Target: a glutathione S-transferase family protein from Hyphomicrobiales.

Target sequence: MKLIWSPTSPFARKVRVAAYELGLHERLTLEALNVQPGKLNPEYATSVNPLRKIPALILDDGEAIVDSLIICDYLDALAGGDRIIPAANPERARVLTAHSIANGVIDTLVQLRYETWLRPEELRWQVWSDDLWDRVVHGLSWLEQRAGAPRDRFDLAAITTACMLGYLDLRFAGAAWREKFPALAAFEAAVRDRPSLGNTAPPQG

Starting nanobody, numbered sequentially along the chain: QVQLQESGGGLVQAGGSLRLSCAASGNTSNVNVMGWYRQAPGKEREFVAAISVLLVPNYADSVKGRFTISRDNAKNTVYLQMNSLKPEDTAVYYCASGAGRYWGQGTQVTVSS

Structure prediction before any mutation:
């Protein structure tokens, strides 16, 4: 199976962490693709992902699976199911909801990254940036309230939360999130040395 | 529900410095971004700088390198250090929060040539 990825994509990291945790990482061949606003990548759009997003999982028969959540669900089923995504409600719904909040924070941080890195200053609307930061803080607060609970397993919500915090450190270095959110800080410290997170850490810069 | 109080404005010669403060009071648990706008006579209000509760700053290009915003979360206070001031920086400076929902009364900054 081939994973279309980049070293700094938190969504691609989510899939790689999941593959490590499921014992499937050796079945992935990595193919790099750089995506950002303004890069149309027309061959990728035509043949793999019409929305031009990464990651994408290309199966041995050439079929593409997107997005990172669906790829993780595919890998979980391949490993026997009920591993990182619970099979039954209400636990399944709780894990997927927490995944959605963490994933939504990552999406919001990516938008903030593009606003400050790529959007010309004269085209920025500060009300929008304030709105985005407000979403980030509410999402982190919601996750903070739940971060101290023991887990039966390192599930998809935990994986995605770890990738979210890693992305904060990568692109928003100096953000005082550890000071503001001590339960998330303790969670991050407890999981950072897992091989799945250590082997997938993004390069600096 | 949130009150914003500015201080630190005044008259300064070009090339000089001023430090503005804005203290937030009331229901500050929902004040995630605080910042500064300014309005010169006959001009529209424009963005100057903002800083999140995570201490990540953002600046207008016209003030980058000259102005520094900082925040003390324990005091619910933001500071704007304005260095290398130019006559073009003359304006009323407003503290703002809540994505434009809360505004202070403004403080006058006058930079003489």
């Amino acid at each position: 199976m081939k994973l279309i990825w980049s070293p700094t994509s938190p969504f691609a990291r989510k899939v790689r962490v999941a593959a490590y945790e499921l014992g499937l990482h050796e079945r992935l061949t990595l193919e790099a693709l750089n995506v950002q606003p303004g890069k149309l990548n027309p061959e990728y759009a035509t043949s793999v992902n019409p929305l031009r997003k990464i990651p994408a999982l290309i199966l041995d028969d050439g079929e593409a699976i997107v997005d990172s959540l669906i790829i993780c669900d595919y890998l979980d089923a391949l490993a026997g199911g009920d591993r990182i995504i619970p099979a039954a409600n209400p636990e399944r719904a709780r894990v997927l909801t927490a995944h959605s909040i963490a994933n939504g924070v990552i999406d919001t941080l990516v938008q903030l990254r593009y606003e400050t890195w790529l959007r010309p200053e004269e085209l920025r609307w500060q009300v929008w940036s304030d709105d985005l930061w407000d979403r980030v803080v509410h999402g982190l607060s919601w996750l903070e309230q739940r971060a101290g609970a023991p887990r039966d397993r390192f599930d998809l919500a935990a994986i995605t939360t770890a990738c979210m915090l890693g992305y904060l450190d990568l692109r928003f270095a100096g953000a005082a999130w550890r000071e503001k959110f001590p339960a998330l800080a303790a969670f991050e410290a407890a999981v950072r040395d897992r091989p799945s997170l250590g082997n997938t850490a993004p390069p600096q810069g | 529900q949130v009150q914003l109080q500015e201080s630190g404005g005044g008259l300064v010669q070009a090339g000089g410095s001023l430090r503005l403060s804005c203290a937030a009071s009331g229901n500050t648990s929902n004040v995630n971004v605080m910042g500064w706008y300014r309005q010169a006579p006959g001009k529209e209000r424009e963005f100057v700088a903002a800083i999140s509760v995570l201490l990540v700053p953002n600046y207008a290009d016209s003030v980058k390198g000259r102005f520094t915003i900082s925040r003390d979360n324990a005091k619910n206070t933001v500071y704007l250090q304005m260095n290398s001031l130019k006559p073009e920086d003359t304006a009323v400076y407003y503290c703002a929060s809540g994505a434009g929902r809360y505004w202070g009364q403004g403080t006058q900054v006058t930079v003489s040539s």

All structures here are predicted, and every outcome is computed from them rather than measured.

## Mutant 1: V56F

Problem: What does V56F, in the binder's CDR2 loop, do to the starting design?

Solution: It comes out far behind in the prediction. Val56 rests against the target's Trp133 and Ala175, whereas the mutant cannot be placed reliably. The larger ring may not fit with the loop as it stands.

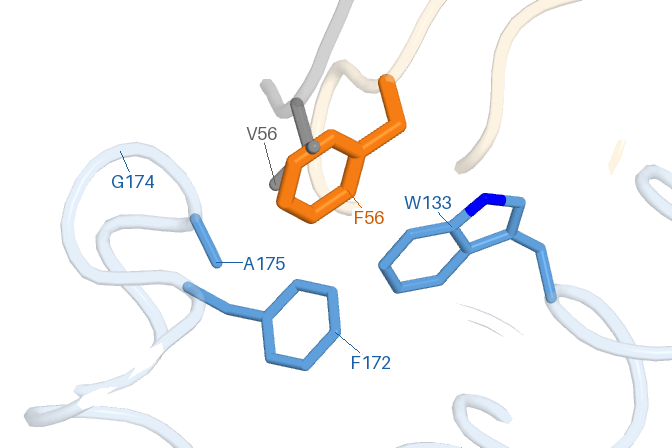
V56F near target Trp133, Phe172, Gly174 and Ala175, with the old side chain gray, the new one orange and target residues blue. Here and below, any dashes link polar atoms that lie close in one sampled model; the description keeps to bonds found in a majority of the models.

## Mutant 2: A50V

Problem: How does A50V, at the start of CDR2, fare?

Solution: Predicted affinity is much lower. Ala50 only grazes the target's Gln126, and with valine the binding position becomes uncertain. Branching here might crowd Gln126 or the binder's own neighboring residues.

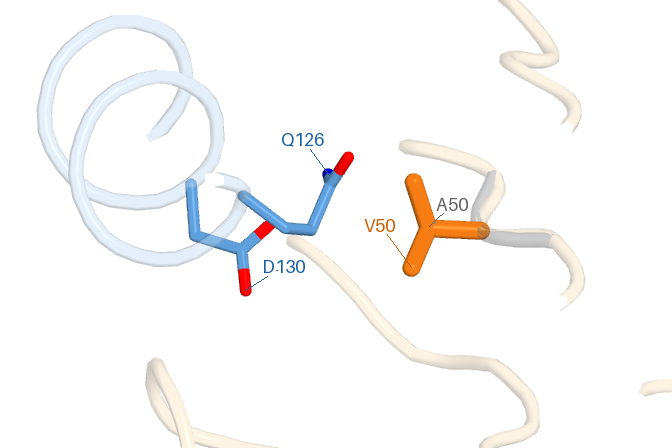
A50V overlaid on the earlier pose, near target Gln126 and Asp130.

## Mutant 3: L55A

Problem: What follows from shortening a CDR2 side chain with L55A?

Solution: The mutant comes out about level in the prediction. Leu55 leans on the target's Ala176, while alanine makes no consistent contact, so that touch seems to contribute little. The starting sequence remains the working design.

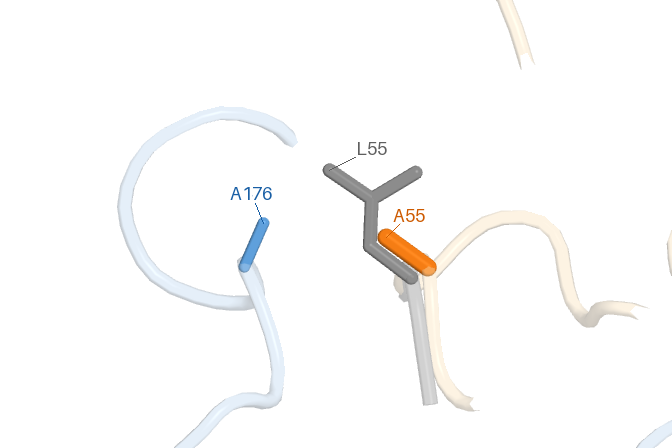
L55A beside target Ala176.

## Mutant 4: L54E

Problem: How does the prediction respond to L54E in CDR2?

Solution: The mutant falls far behind. Leu54 nestles against the target's Trp133, Trp177 and Lys180, and its backbone hydrogen-bonds to that of Ala176. Glutamate yields no dependable complex. Despite the nearby lysine, burying a charge in this largely nonpolar site is probably too costly.

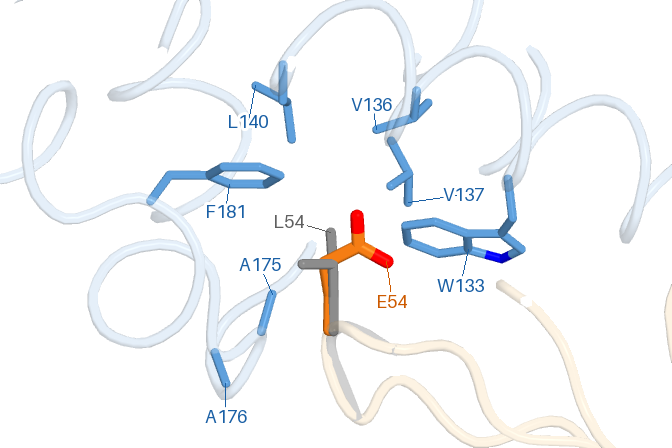
L54E overlaid on the earlier pose, near target Trp133, Val137, Leu140 and Phe181.

## Mutant 5: N32Q+S52K+L54I

Problem: What happens when N32Q+S52K+L54I alters CDR1 and CDR2 together?

Solution: Predicted affinity is far lower, and the pose is unresolved. In the working design, Asn32 hydrogen-bonds to the target's Asp134 and touches Val137, while Ser52 and Leu54 meet Trp133. A longer amide, a bulky lysine or branching nearer the backbone could each disturb this fit, and their effects cannot be separated.

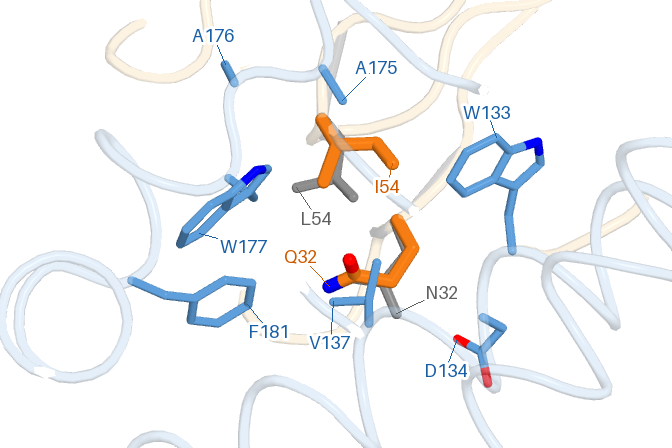
L54I and N32Q overlaid on the earlier pose, near target Trp133, Asp134, Val137 and Trp177.

## Mutant 6: L55G+V56I+A99L

Problem: Where does L55G+V56I+A99L, spanning CDR2 and CDR3, leave the binder?

Solution: It lands far behind in the prediction, without a trustworthy pose. Beforehand, Leu55 touches the target's Ala176, Val56 meets Trp133 and Ala175, and Ala99 brushes Val127 and Asp130. Mutant 3 suggests the Leu55 side chain is dispensable, but glycine may loosen the loop, and either enlarged residue could crowd the interface.

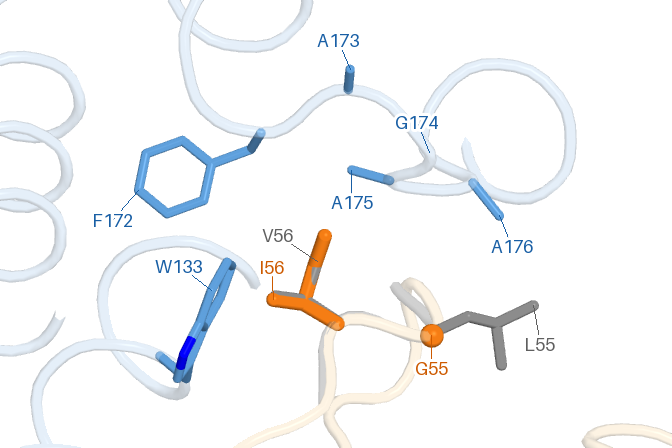
V56I and L55G overlaid on the earlier pose, near target Trp133, Phe172, Ala175 and Ala176.

## Mutant 7: V33L+L54E+N58F

Problem: What is the effect of V33L+L54E+N58F, in CDR1 and CDR2?

Solution: Predicted affinity is much lower, with no clear binding position. Val33 ordinarily lies against the target's Asp130 and Trp133, and Asn58 makes a hydrogen bond to Gln126 that a phenylalanine side chain cannot form. L54E causes a large loss alone, so little can be concluded about the other two mutations.

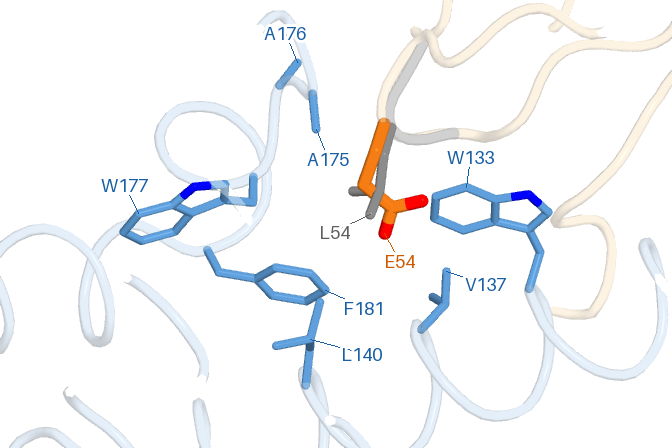
L54E overlaid on the earlier pose, near target Trp133, Leu140, Trp177 and Phe181.

## Mutant 8: V56T

Problem: How does V56T, a CDR2 swap of similar size, compare?

Solution: It comes out far behind in the prediction and has no settled placement. Threonine keeps valine's shape but trades a methyl for a hydroxyl. The patch formed by the target's Trp133 and Ala175 therefore seems to prefer a nonpolar partner.

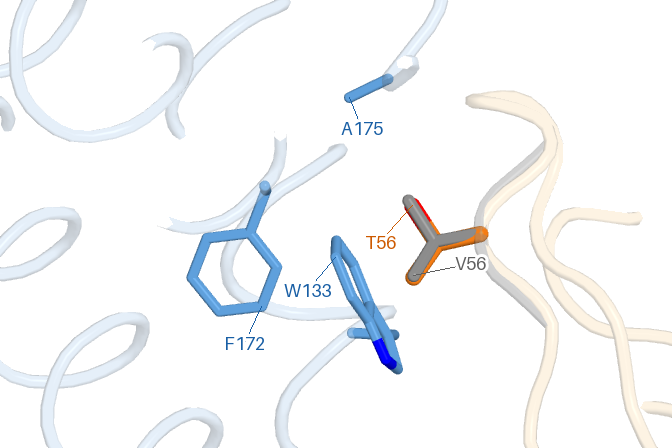
V56T overlaid on the earlier pose, near target Trp133, Phe172 and Ala175.

## Mutant 9: S52E+V56P+N58Q

Problem: What comes of S52E+V56P+N58Q, all within CDR2?

Solution: Predicted affinity drops sharply, and the complex is uncertain. The original Ser52 and Val56 touch the target's Trp133, and Asn58 bonds to Gln126. A charge beside the tryptophan or a proline constraining the loop could be responsible, though no mutation is isolated.

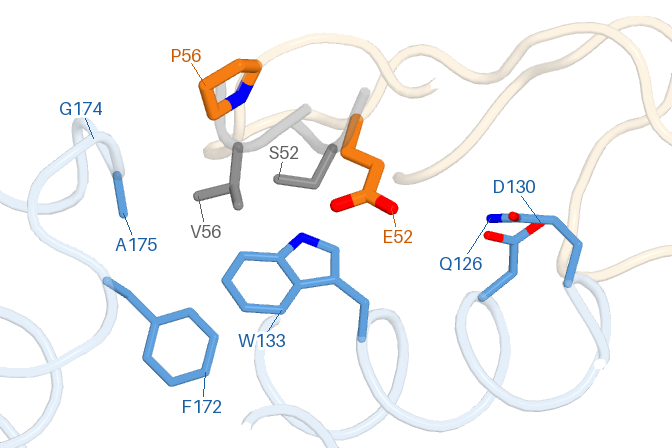
S52E and V56P near target Asp130, Trp133, Phe172 and Ala175.

## Mutant 10: N58E

Problem: What does N58E, at the end of CDR2, change?

Solution: The mutant comes out ahead in the prediction and becomes the working design. Asn58 hydrogen-bonds only to the target's Gln126, but the longer glutamate also reaches Ser129 and Trp133. Binder Leu54 gains contact with the target's Leu140 and Phe181 as well. These additions apparently outweigh the repulsion from nearby target Asp130.

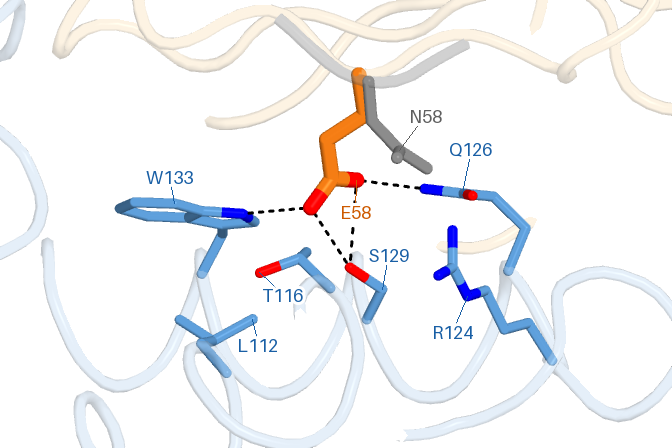
N58E near target Arg124, Gln126, Ser129 and Trp133.

## Mutant 11: V53T

Problem: With Glu58 in place, how does V53T in CDR2 fare?

Solution: Predicted affinity is far lower. Val53 sits against the target's Val137 and Lys180, while the threonine version cannot be positioned with confidence. The site probably favors nonpolar contact with the valine and with the lysine's hydrocarbon stem.

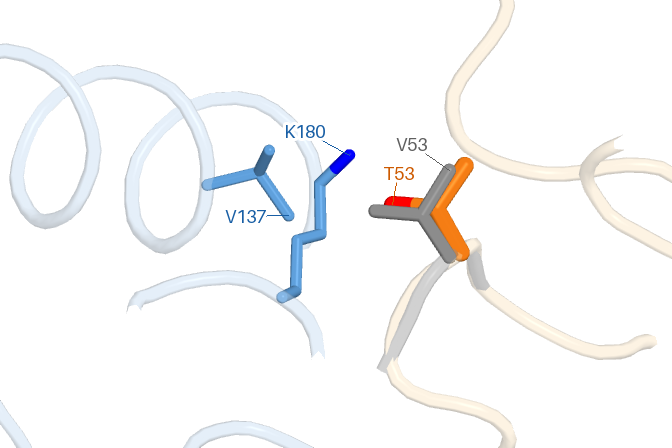
V53T beside target Val137 and Lys180.

## Mutant 12: S52T

Problem: What results from adding a methyl group to CDR2 through S52T?

Solution: Predicted affinity is higher, and the mutation joins N58E in the working design. Both serine and threonine touch the target's Trp133, while binder Leu54 loses contact with Trp133 and Leu140. The contacts do not explain the gain.

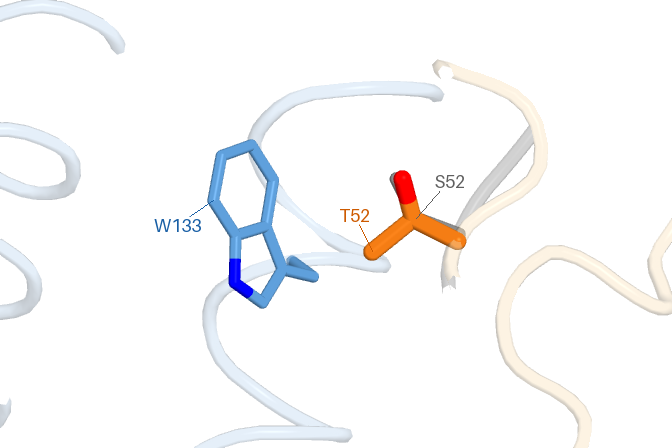
S52T beside target Trp133.

## Mutant 13: T52R

Problem: How does T52R behave at the same CDR2 position?

Solution: It finishes far behind in the prediction. Thr52 fits against the target's Trp133, but arginine leaves the pose in doubt. A long, charged side chain may lack room here, consistent with the combinations containing lysine or glutamate at this position.

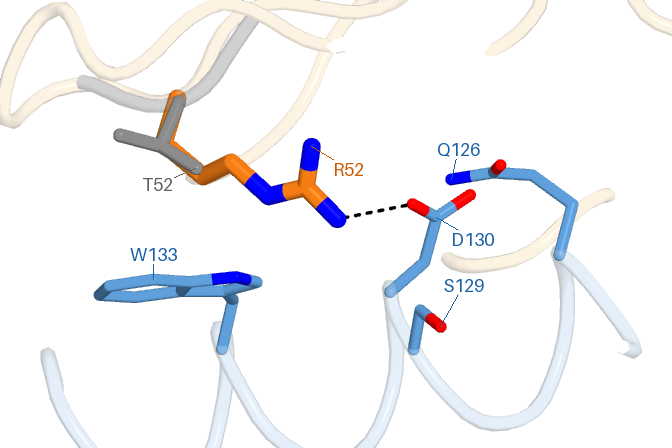
T52R near target Gln126, Ser129, Asp130 and Trp133.

## Mutant 14: A99S

Problem: What does A99S do in CDR3?

Solution: Predicted affinity is lower, so Ala99 stays. Alanine lightly touches the target's Val127, Asp130 and Asp131, whereas serine settles against Val127 alone. Its hydroxyl gains no hydrogen bond to the target, which may leave the added polarity uncompensated.

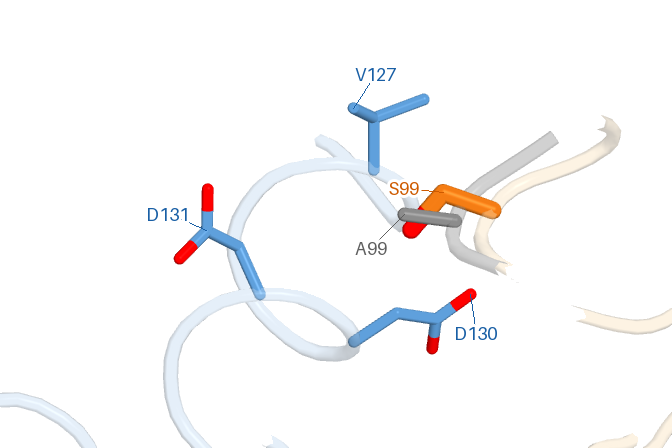
A99S near target Val127, Asp130 and Asp131.

## Mutant 15: T52N+L54M+V56F

Problem: How does the CDR2 combination T52N+L54M+V56F compare with the working design?

Solution: It comes out ahead in the prediction, and all three mutations are kept. Asn52 only skims the target's Trp133, which Thr52 touches more firmly. Met54 retains leucine's contact with Trp177 and backbone bond to Ala176, while exchanging Val137 and Lys180 for Trp133, Leu140, Ala175 and Phe181. Phe56 keeps valine's contacts with Trp133 and Ala175 and extends to Phe172 and Gly174. Binder Leu55 leaves Ala176.

Flexible methionine and an aromatic ring plausibly cover this nonpolar surface more fully, but no single mutation can take the credit. V56F alone falls far behind in the starting design, so its fit seems to depend on its neighbors at 52, 54 or 58.

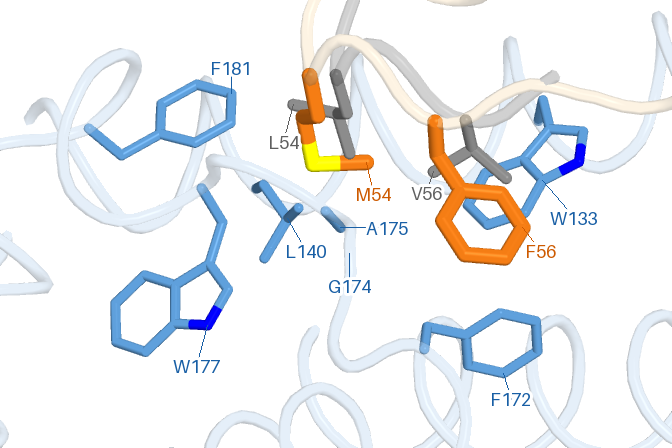
L54M and V56F near target Trp133, Leu140, Phe172, Trp177 and Phe181.

## Mutant 16: M54F+F56W+E58F

Problem: What happens with the aromatic CDR2 mutations M54F+F56W+E58F?

Solution: Predicted affinity is much lower, and no reliable pose emerges, so the working design stands. Met54 and Phe56 already cover the surface around the target's Trp133, and larger rings may overfill it. Phenylalanine also cannot reproduce the hydrogen bonds from Glu58 to target Gln126 and Trp133. Any of these could account for the loss.

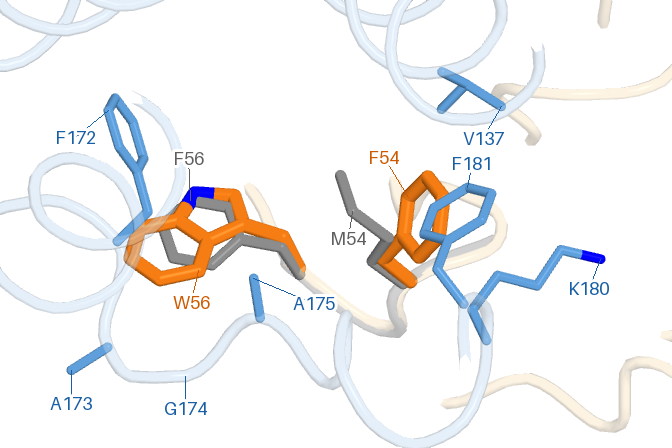
M54F and F56W overlaid on the earlier pose, near target Val137, Phe172, Lys180 and Phe181.

## The resulting design

The best design overall is mutant 15, which is S52N+L54M+V56F+N58E relative to the start. Its predicted affinity is far higher than the starting nanobody's, and its interface is modelled with confidence.

Final sequence: QVQLQESGGGLVQAGGSLRLSCAASGNTSNVNVMGWYRQAPGKEREFVAAINVMLFPEYADSVKGRFTISRDNAKNTVYLQMNSLKPEDTAVYYCASGAGRYWGQGTQVTVSS

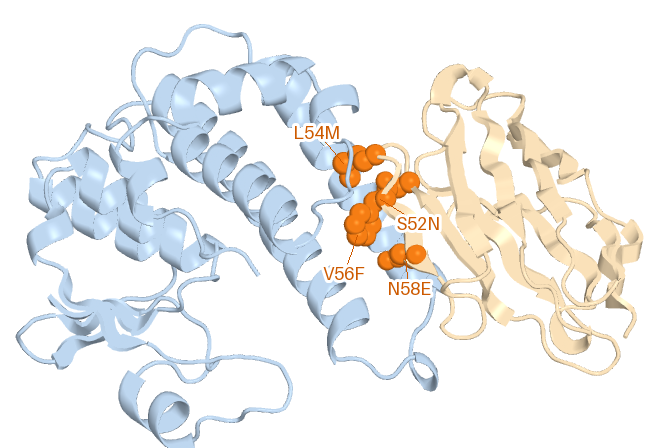
The final complex, with the target pale blue, the binder pale orange and side chains that differ from the start as orange spheres.

## What the predictions favor against this target

The predictions favor a CDR2 that fits closely around the target's helical Trp133 and the nonpolar surface beside it. Binder position 54 suits leucine or methionine, with methionine reaching target Leu140, Trp177 and Phe181 while its backbone bonds to Ala176. Position 56 suits valine or, with the accompanying CDR2 changes, phenylalanine extending toward target Phe172. Position 53 favors valine against target Val137 and Lys180.

On the polar side, glutamate is favored at binder position 58, where it hydrogen-bonds to target Gln126 and Trp133. Position 52 accommodates a small, uncharged residue, and the side chain at 55 seems to matter little. The final model also retains binder Asn32 bonded to target Asp134, Val33 against Asp130, and framework Tyr37 and Phe47 against Gln126, though none of these is tested alone.

The predictions argue against glutamate at 54, threonine at 53 or 56, long charged residues at 52, enlarging Ala50 or Ala99 as tried here, and placing aromatics at 54, 56 and 58 all at once. They also favor judging neighboring residues together, since a mutation that falls behind alone can belong to a combination that comes out ahead.